# A nanobody against a putative UK114/IBM1 protein from Ixodes

The surface this nanobody covers is built mainly from two loops of its target, a putative translation initiation inhibitor UK114/IBM1 from Ixodes. Between them, the loops present exposed leucines alongside polar and charged side chains. All structures and outcomes here are model predictions, and none has been checked by experiment.

Target sequence: MYISGQLGIISETLSVVPGGIVPETRLALTNLGKILERGRMNYKNVVKCTVYMADINEVAEMNKVFSEFFGEEPPAQVAFQVARLLLDARVAIEAIAVESSD

Starting nanobody: QVKLEESGGGSVQTGGSLRLTCAASGRVSSLEAMGWFRQAPGKEREFVSGILLALDRAGYADSVKGRFTISRDNAKNTVDLQMNSLKPEDTAIYYCAAGTRVKHLIKLESYNYWGQGTQVTVSS

Predicted complex (target, then binder):
């Protein structure tokens, strides 16, 4: 399952949640979780994330939120800075998820 | 630059339907969003509906959700607003808008190109 980049956007208004990197990361990962749920998966099925950031100096704050969702066995992750994200977002997260063999 | 041309306005009775079309021409590849705003007499221009073009995702004002549907034809660079179950409160001048750097789909400040407007009148 390949999941396109998720932004920290409020679905009803298509606007970035206020408050910067922390609330944006939390909502982006929540939106990711909704897609996983529709595919009958959860965060444990995620094997890789690519994290696009407006400012790489915010990576520590992003990772703090990231660990809240993935716990002790996180997916493979790469994070890097891009020139600009849609809606002037601070973060976008794309993922690869694989069904459990159990 | 970008030019926007609205069509499809007119008069209809309560419960009726209209379809608005906005055609974009010029440097359309620079656009991030297209949408519709409206202005009733004595009121401020308000968001109706819009599309984030890169994501192909639509947003709607609460007052029109379930009644209006926005769609686009990428090949023709057009955006349509299908307006069903029209009410007298929907009476306004409807403006097509387009933006090249959109932070908030629902805010006027995101849009830097505007059409001339088309009148929609819904009678009792």
């Amino acid at each position: 399952m390949y999941i396109s980049g998720q932004l920290g956007i409020i679905s009803e208004t298509l606007s970035v949640v206020p408050g910067g990197i922390v609330p944006e990361t939390r909502l982006a990962l929540t939106n990711l979780g909704k897609i996983l749920e529709r595919g009958r998966m959860n965060y444990k099925n995620v094997v890789k994330c690519t994290v696009y950031m407006a400012d790489i100096n915010e990576v520590a704050e992003m990772n703090k939120v990231f660990s809240e969702f993935f716990g002790e066995e996180p997916p493979a992750q790469v994070a890097f800075q891009v020139a600009r994200l849609l809606l002037d977002a601070r973060v976008a997260i794309e993922a690869i998820a694989v069904e459990s063999s159990d | 630059q970008v030019k926007l041309e609205e069509s499809g306005g007119g008069s209809v009775q309560t419960g009726g339907s209209l379809r608005l079309t906005c055609a974009a021409s010029g440097r359309v590849s620079s656009l991030e969003a297209m949408g519709w705003f409206r202005q009733a007499p004595g009121k401020e221009r308000e968001f109706v509906s819009g599309i984030l073009l890169a994501l192909d995702r639509a947003g709607y004002a609460d007052s029109v959700k379930g009644r209006f549907t926005i769609s686009r034809d990428n090949a023709k660079n057009t955006v349509d607003l299908q307006m069903n179950s029209l009410k007298p409160e929907d009476t306004a001048i409807y403006y097509c808008a387009a933006g090249t750097r959109v932070k908030h789909l629902i805010k006027l400040e995101s849009y830097n190109y505007w059409g001339q407007g088309t009148q929609v009148t819904v009678s009792s």

Numbering is sequential along each chain, with no antibody scheme applied. At the start, the binder's CDR2 supplies nonpolar contacts to target Leu14, Leu86 and Leu87, while CDR1 and CDR3 form salt bridges with target Arg84 and Asp88. Every mutation is made in the binder, on the running best, and judged against it.

1. Consider E32Y, K103Y and L105M, which together are predicted to worsen binding. In the starting design, CDR1 Glu32 pairs with target Arg84, while in CDR3 Lys103 pairs with target Asp88 and Leu105 rests against target Leu14. The variant has no reliable pose. Losing two salt bridges could be responsible, but the three effects cannot be separated.

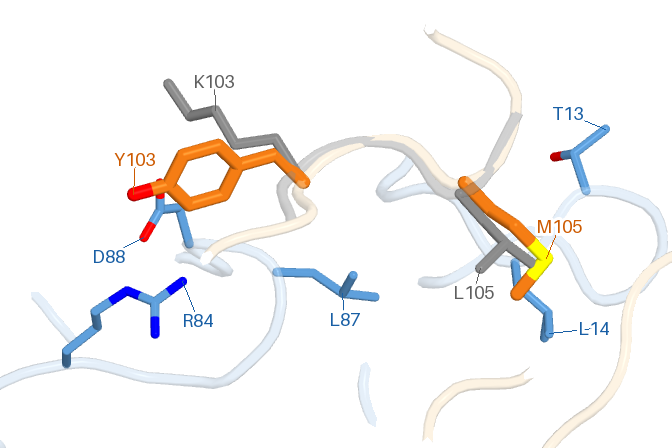
K103Y and L105M, laid onto the earlier pose near target Leu14, Arg84 and Asp88, with old side chains gray, new ones orange and target residues blue. Here and below, any dashes link polar atoms that lie close in one sampled model; a bond that most other predictions lack is treated as absent in the text.

2. The model estimates that L52G, R101K and I106T jointly diminish binding. Glycine removes the CDR2 side chain that touches target Leu14 and Leu87. In CDR3, lysine keeps the charge that Arg101 offers target Asp88, and threonine replaces an isoleucine that only grazes target Thr13. The lost leucine is a plausible cause, though no dependable complex emerges to show it.

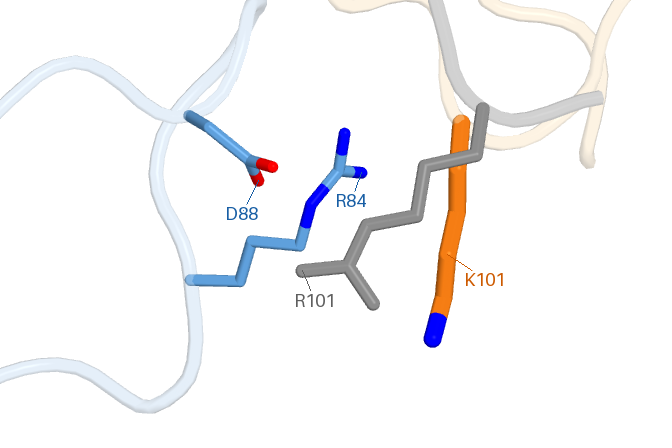
R101K beside target Arg84 and Asp88.

3. For the L52N variant, binding is predicted to be worse. Asparagine is close to leucine in size, but brings a polar amide to the spot against target Leu14 and Leu87, and the binder can no longer be placed with confidence. These leucine side chains offer no hydrogen bonds, which suggests that position 52 needs to be hydrophobic.

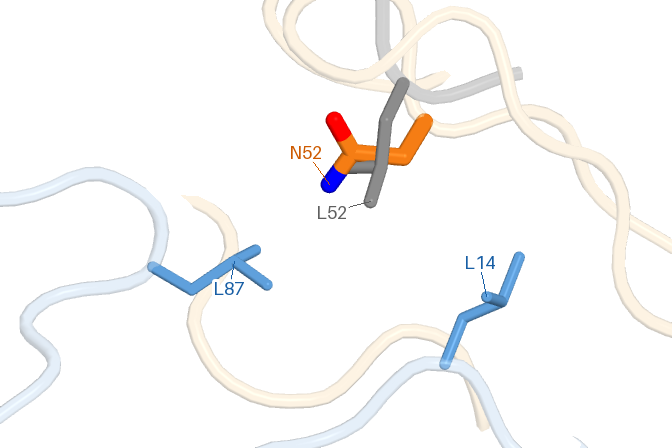
L52N beside target Leu14 and Leu87.

4. The model says that L55V, R57N and A58F, all in CDR2, weaken the interface. They shorten Leu55, which contacts target Leu86, and Arg57, which lies along target Leu14, while enlarging an alanine that skims Leu14. Lost reach or added crowding might matter, but the pose is too uncertain to say.

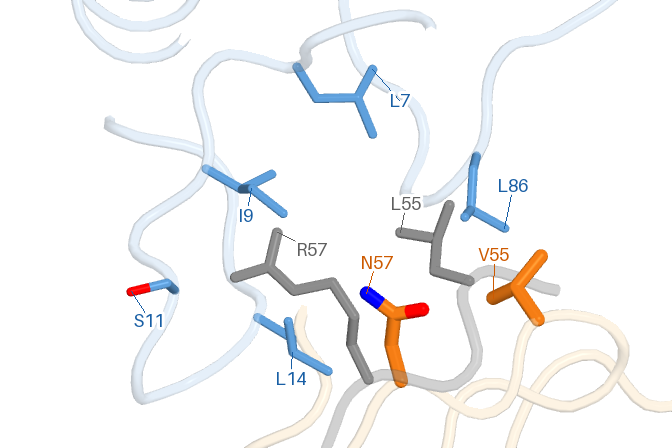
R57N and L55V near target Ile9, Leu14 and Leu86.

5. Consider L52I, which is expected to leave binding about the same. Isoleucine keeps the contacts with target Leu14 and Leu87. Set beside the asparagine result, this suggests that nonpolar bulk matters more here than exact branching. The running best keeps Leu52.

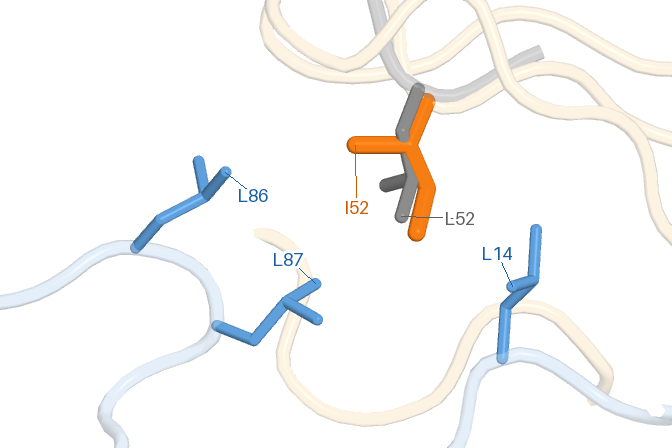
L52I among target Leu14, Leu86 and Leu87.

6. By the model's estimate, V102I makes little difference to binding. This CDR3 valine brushes target Arg84 and Leu87, and the larger isoleucine settles against Leu87. The fuller contact brings no clear gain, and the mutation is not kept.

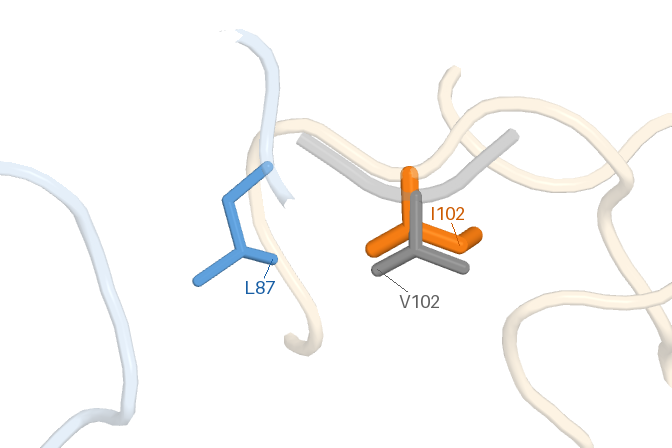
V102I beside target Leu87.

7. The R101T variant is predicted to bind much as before. Binder Arg101 forms a salt bridge with target Asp88 but also lies against the like-charged target Arg84. Threonine gives up the bridge and hardly reaches Arg84, while binder Glu32 gains contact with target Leu86. Lost attraction and relieved repulsion may cancel, and Arg101 stays.

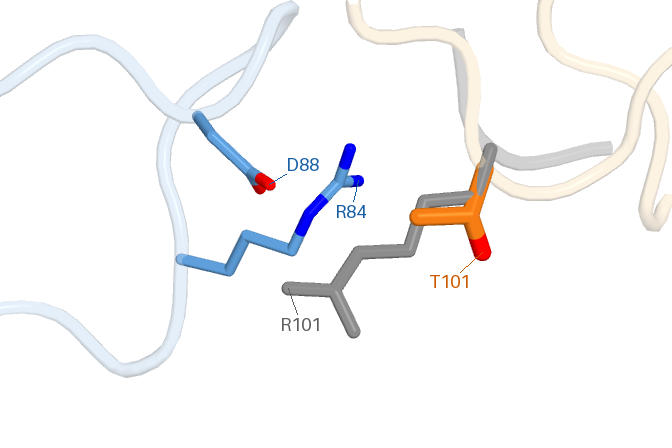
R101T near target Arg84 and Asp88.

8. According to the model, I106T leaves the interface about as strong. Either residue makes only glancing contact with target Thr13. Elsewhere, the salt bridge from binder Lys103 to target Asp88 disappears at no evident cost, so it may contribute little. The mutation is set aside.

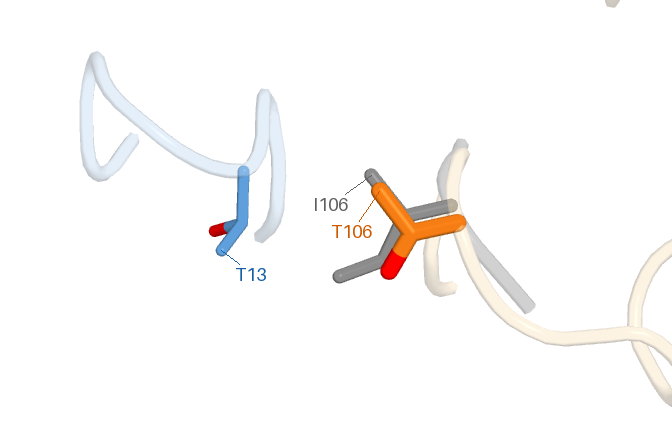
I106T beside target Thr13.

9. Consider R101N, whose predicted binding is essentially unchanged. Asparagine trades the bridge to target Asp88 and the repulsion from target Arg84 for a hydrogen bond to Arg84. Like threonine, it suggests that position 101 can do without a charge. The starting design remains the running best.

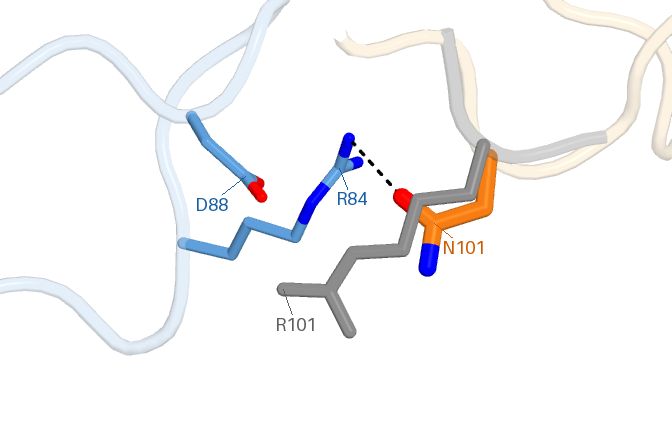
R101N near target Arg84 and Asp88.

10. The model estimates that L52H, L55Y and A58G together reduce binding. Rings with polar groups replace the two CDR2 leucines that meet target Leu14, Leu86 and Leu87, and glycine makes the loop more flexible. No trustworthy pose results. This fits a preference for aliphatic side chains on that patch, without singling out any one mutation.

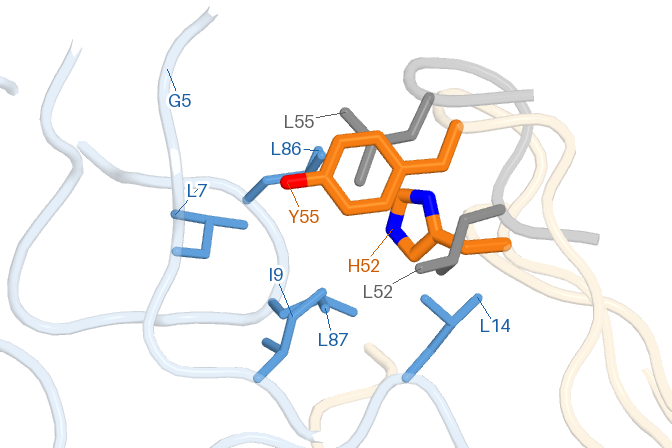
L52H and L55Y near target Leu14, Leu86 and Leu87.

11. For the variant with L55W, R57K and K103F, computed binding is poorer. Tryptophan adds much bulk where Leu55 meets target Leu86, lysine replaces the arginine along target Leu14, and phenylalanine cannot form a salt bridge with target Asp88. The binder's placement becomes uncertain, leaving the cause unresolved.

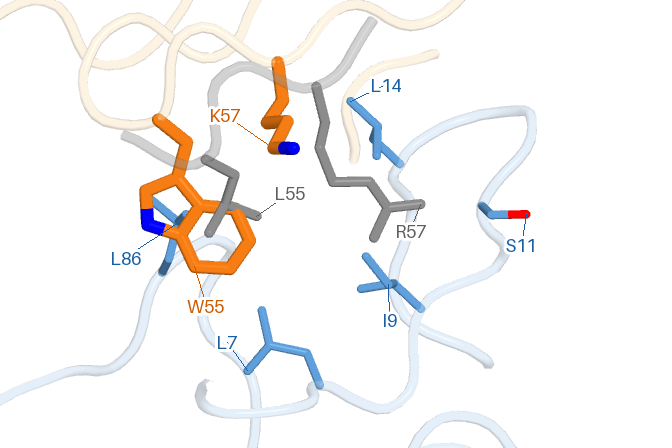
L55W and R57K near target Ile9, Leu14 and Leu86.

12. The model says that L55F weakens the interface. Phenylalanine is hydrophobic like the leucine it replaces against target Leu86, yet this mutation alone leaves no convincing pose. Shape therefore seems to matter at position 55, in keeping with the valine, tyrosine and tryptophan variants, although those carry other mutations too.

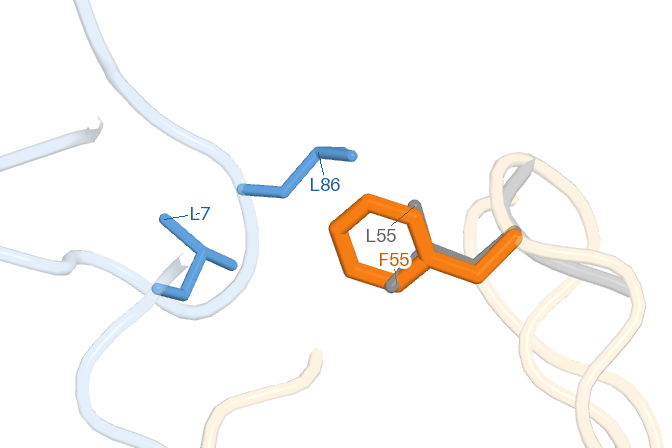
L55F near target Leu7 and Leu86.

13. Consider G59A, which is predicted to improve binding. This CDR2 glycine scarcely reaches target Leu14, whereas alanine nestles against both Thr13 and Leu14. Its methyl group probably fills a small gap and may also steady the backbone. The design gains despite losing the bridge from binder Lys103 to target Asp88, and becomes the running best.

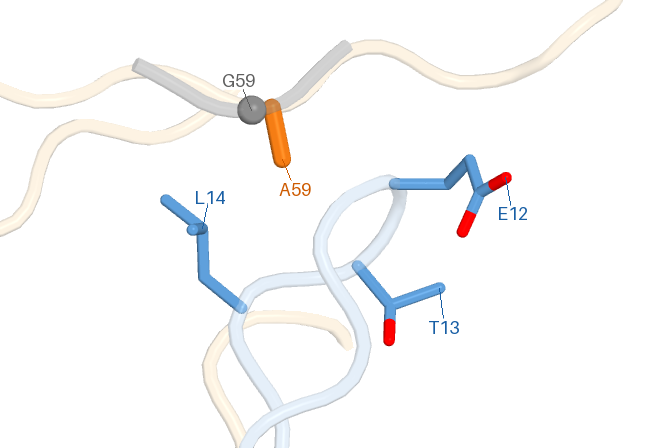
G59A beside target Glu12, Thr13 and Leu14.

14. The estimate for S30I is that binding hardly changes. Neither serine nor isoleucine makes lasting contact with the target from this CDR1 position, so the added hydrophobic surface apparently has no partner. The running best retains Ser30.

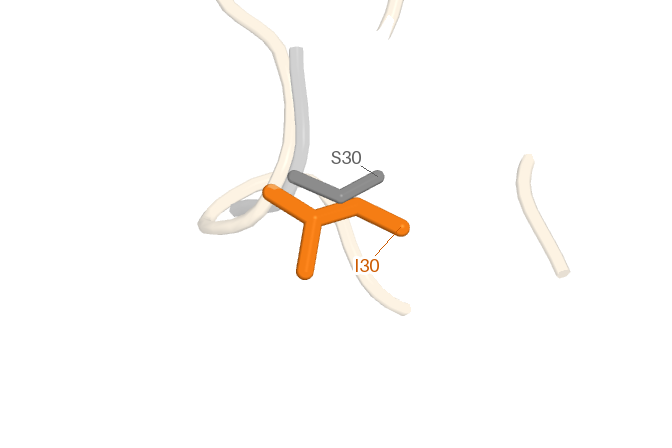
S30I, with no target residue close enough to be drawn.

15. For the variant with L52I, H104R and L105S, predicted binding is stronger. Ile52 preserves the contacts with target Leu14 and Leu87, and the larger changes are in CDR3. Where His104 only grazes target Ser15, Arg104 lies against target Val16 and forms a salt bridge with Glu24, in a target helix. It also makes backbone-to-backbone hydrogen bonds with Val16 and Leu87, and further hydrogen bonds to the backbones of Val17 and Asp88. Position 105 gives up target Leu14 and, as serine, touches Ser15. Elsewhere, binder Ala54 meets target Leu86, and binder Val102 gains contact with target Leu87 and a backbone hydrogen bond to Arg84. Since L52I alone is neutral, the CDR3 pair probably drives the gain. Arginine's reach and many hydrogen-bond donors suit this site, but its share cannot be separated from serine's. All three mutations enter the running best.

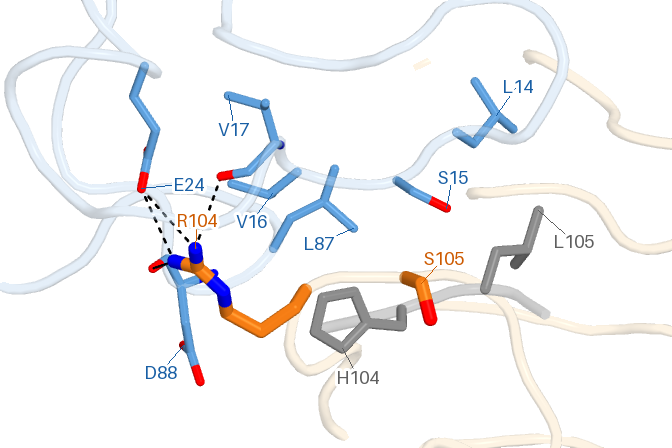
H104R and L105S among target Ser15, Val16, Val17, Glu24, Leu87 and Asp88.

16. The model says that I106L strengthens the interface. In the running best, binder Ile106 now lies against target Leu14, and leucine keeps that partner. Branching farther from the backbone may give a better fit, but the contacts alone do not explain the gain. The mutation is kept.

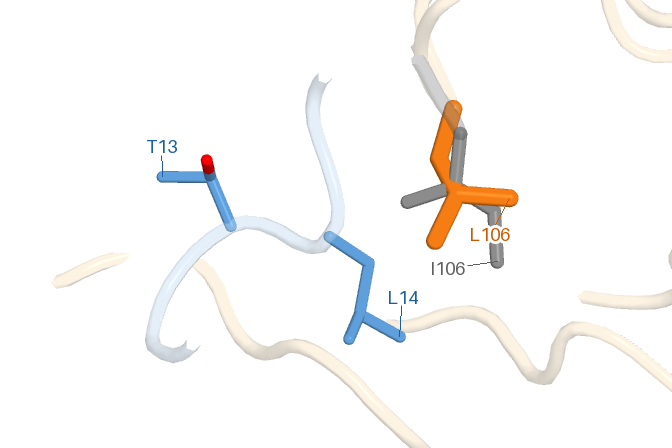
I106L beside target Thr13 and Leu14.

The best design overall carries L52I, G59A, H104R, L105S and I106L. It is predicted to bind far better than the starting nanobody, and its interface is modelled with confidence.

Final nanobody: QVKLEESGGGSVQTGGSLRLTCAASGRVSSLEAMGWFRQAPGKEREFVSGIILALDRAAYADSVKGRFTISRDNAKNTVDLQMNSLKPEDTAIYYCAAGTRVKRSLKLESYNYWGQGTQVTVSS

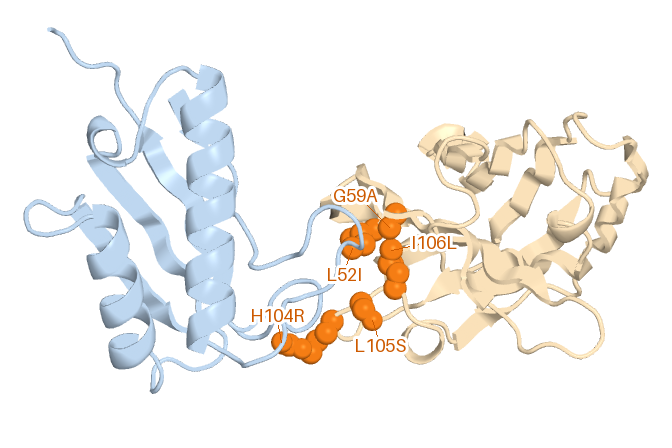
The whole final complex, with the target pale blue, the binder pale orange and side chains that differ from the start as orange spheres.

For this target, the predictions favor close nonpolar coverage of Leu14, Leu86 and Leu87. That means leucine or isoleucine at binder position 52, leucine at 55, alanine at 59 and leucine at 106, supported by Ala54, Arg57 and Val102. They also favor Arg104 together with Ser105, the arginine linking the backbones of both target loops and reaching target Glu24. Binder Glu32 keeps its salt bridge to target Arg84, though its value is never tested alone. The bridges from binder positions 101 and 103 to target Asp88 appear dispensable, and extra hydrophobic bulk at 30 or 102 brings no clear benefit. The changes to avoid are a polar side chain such as asparagine at 52 and an aromatic ring at 55.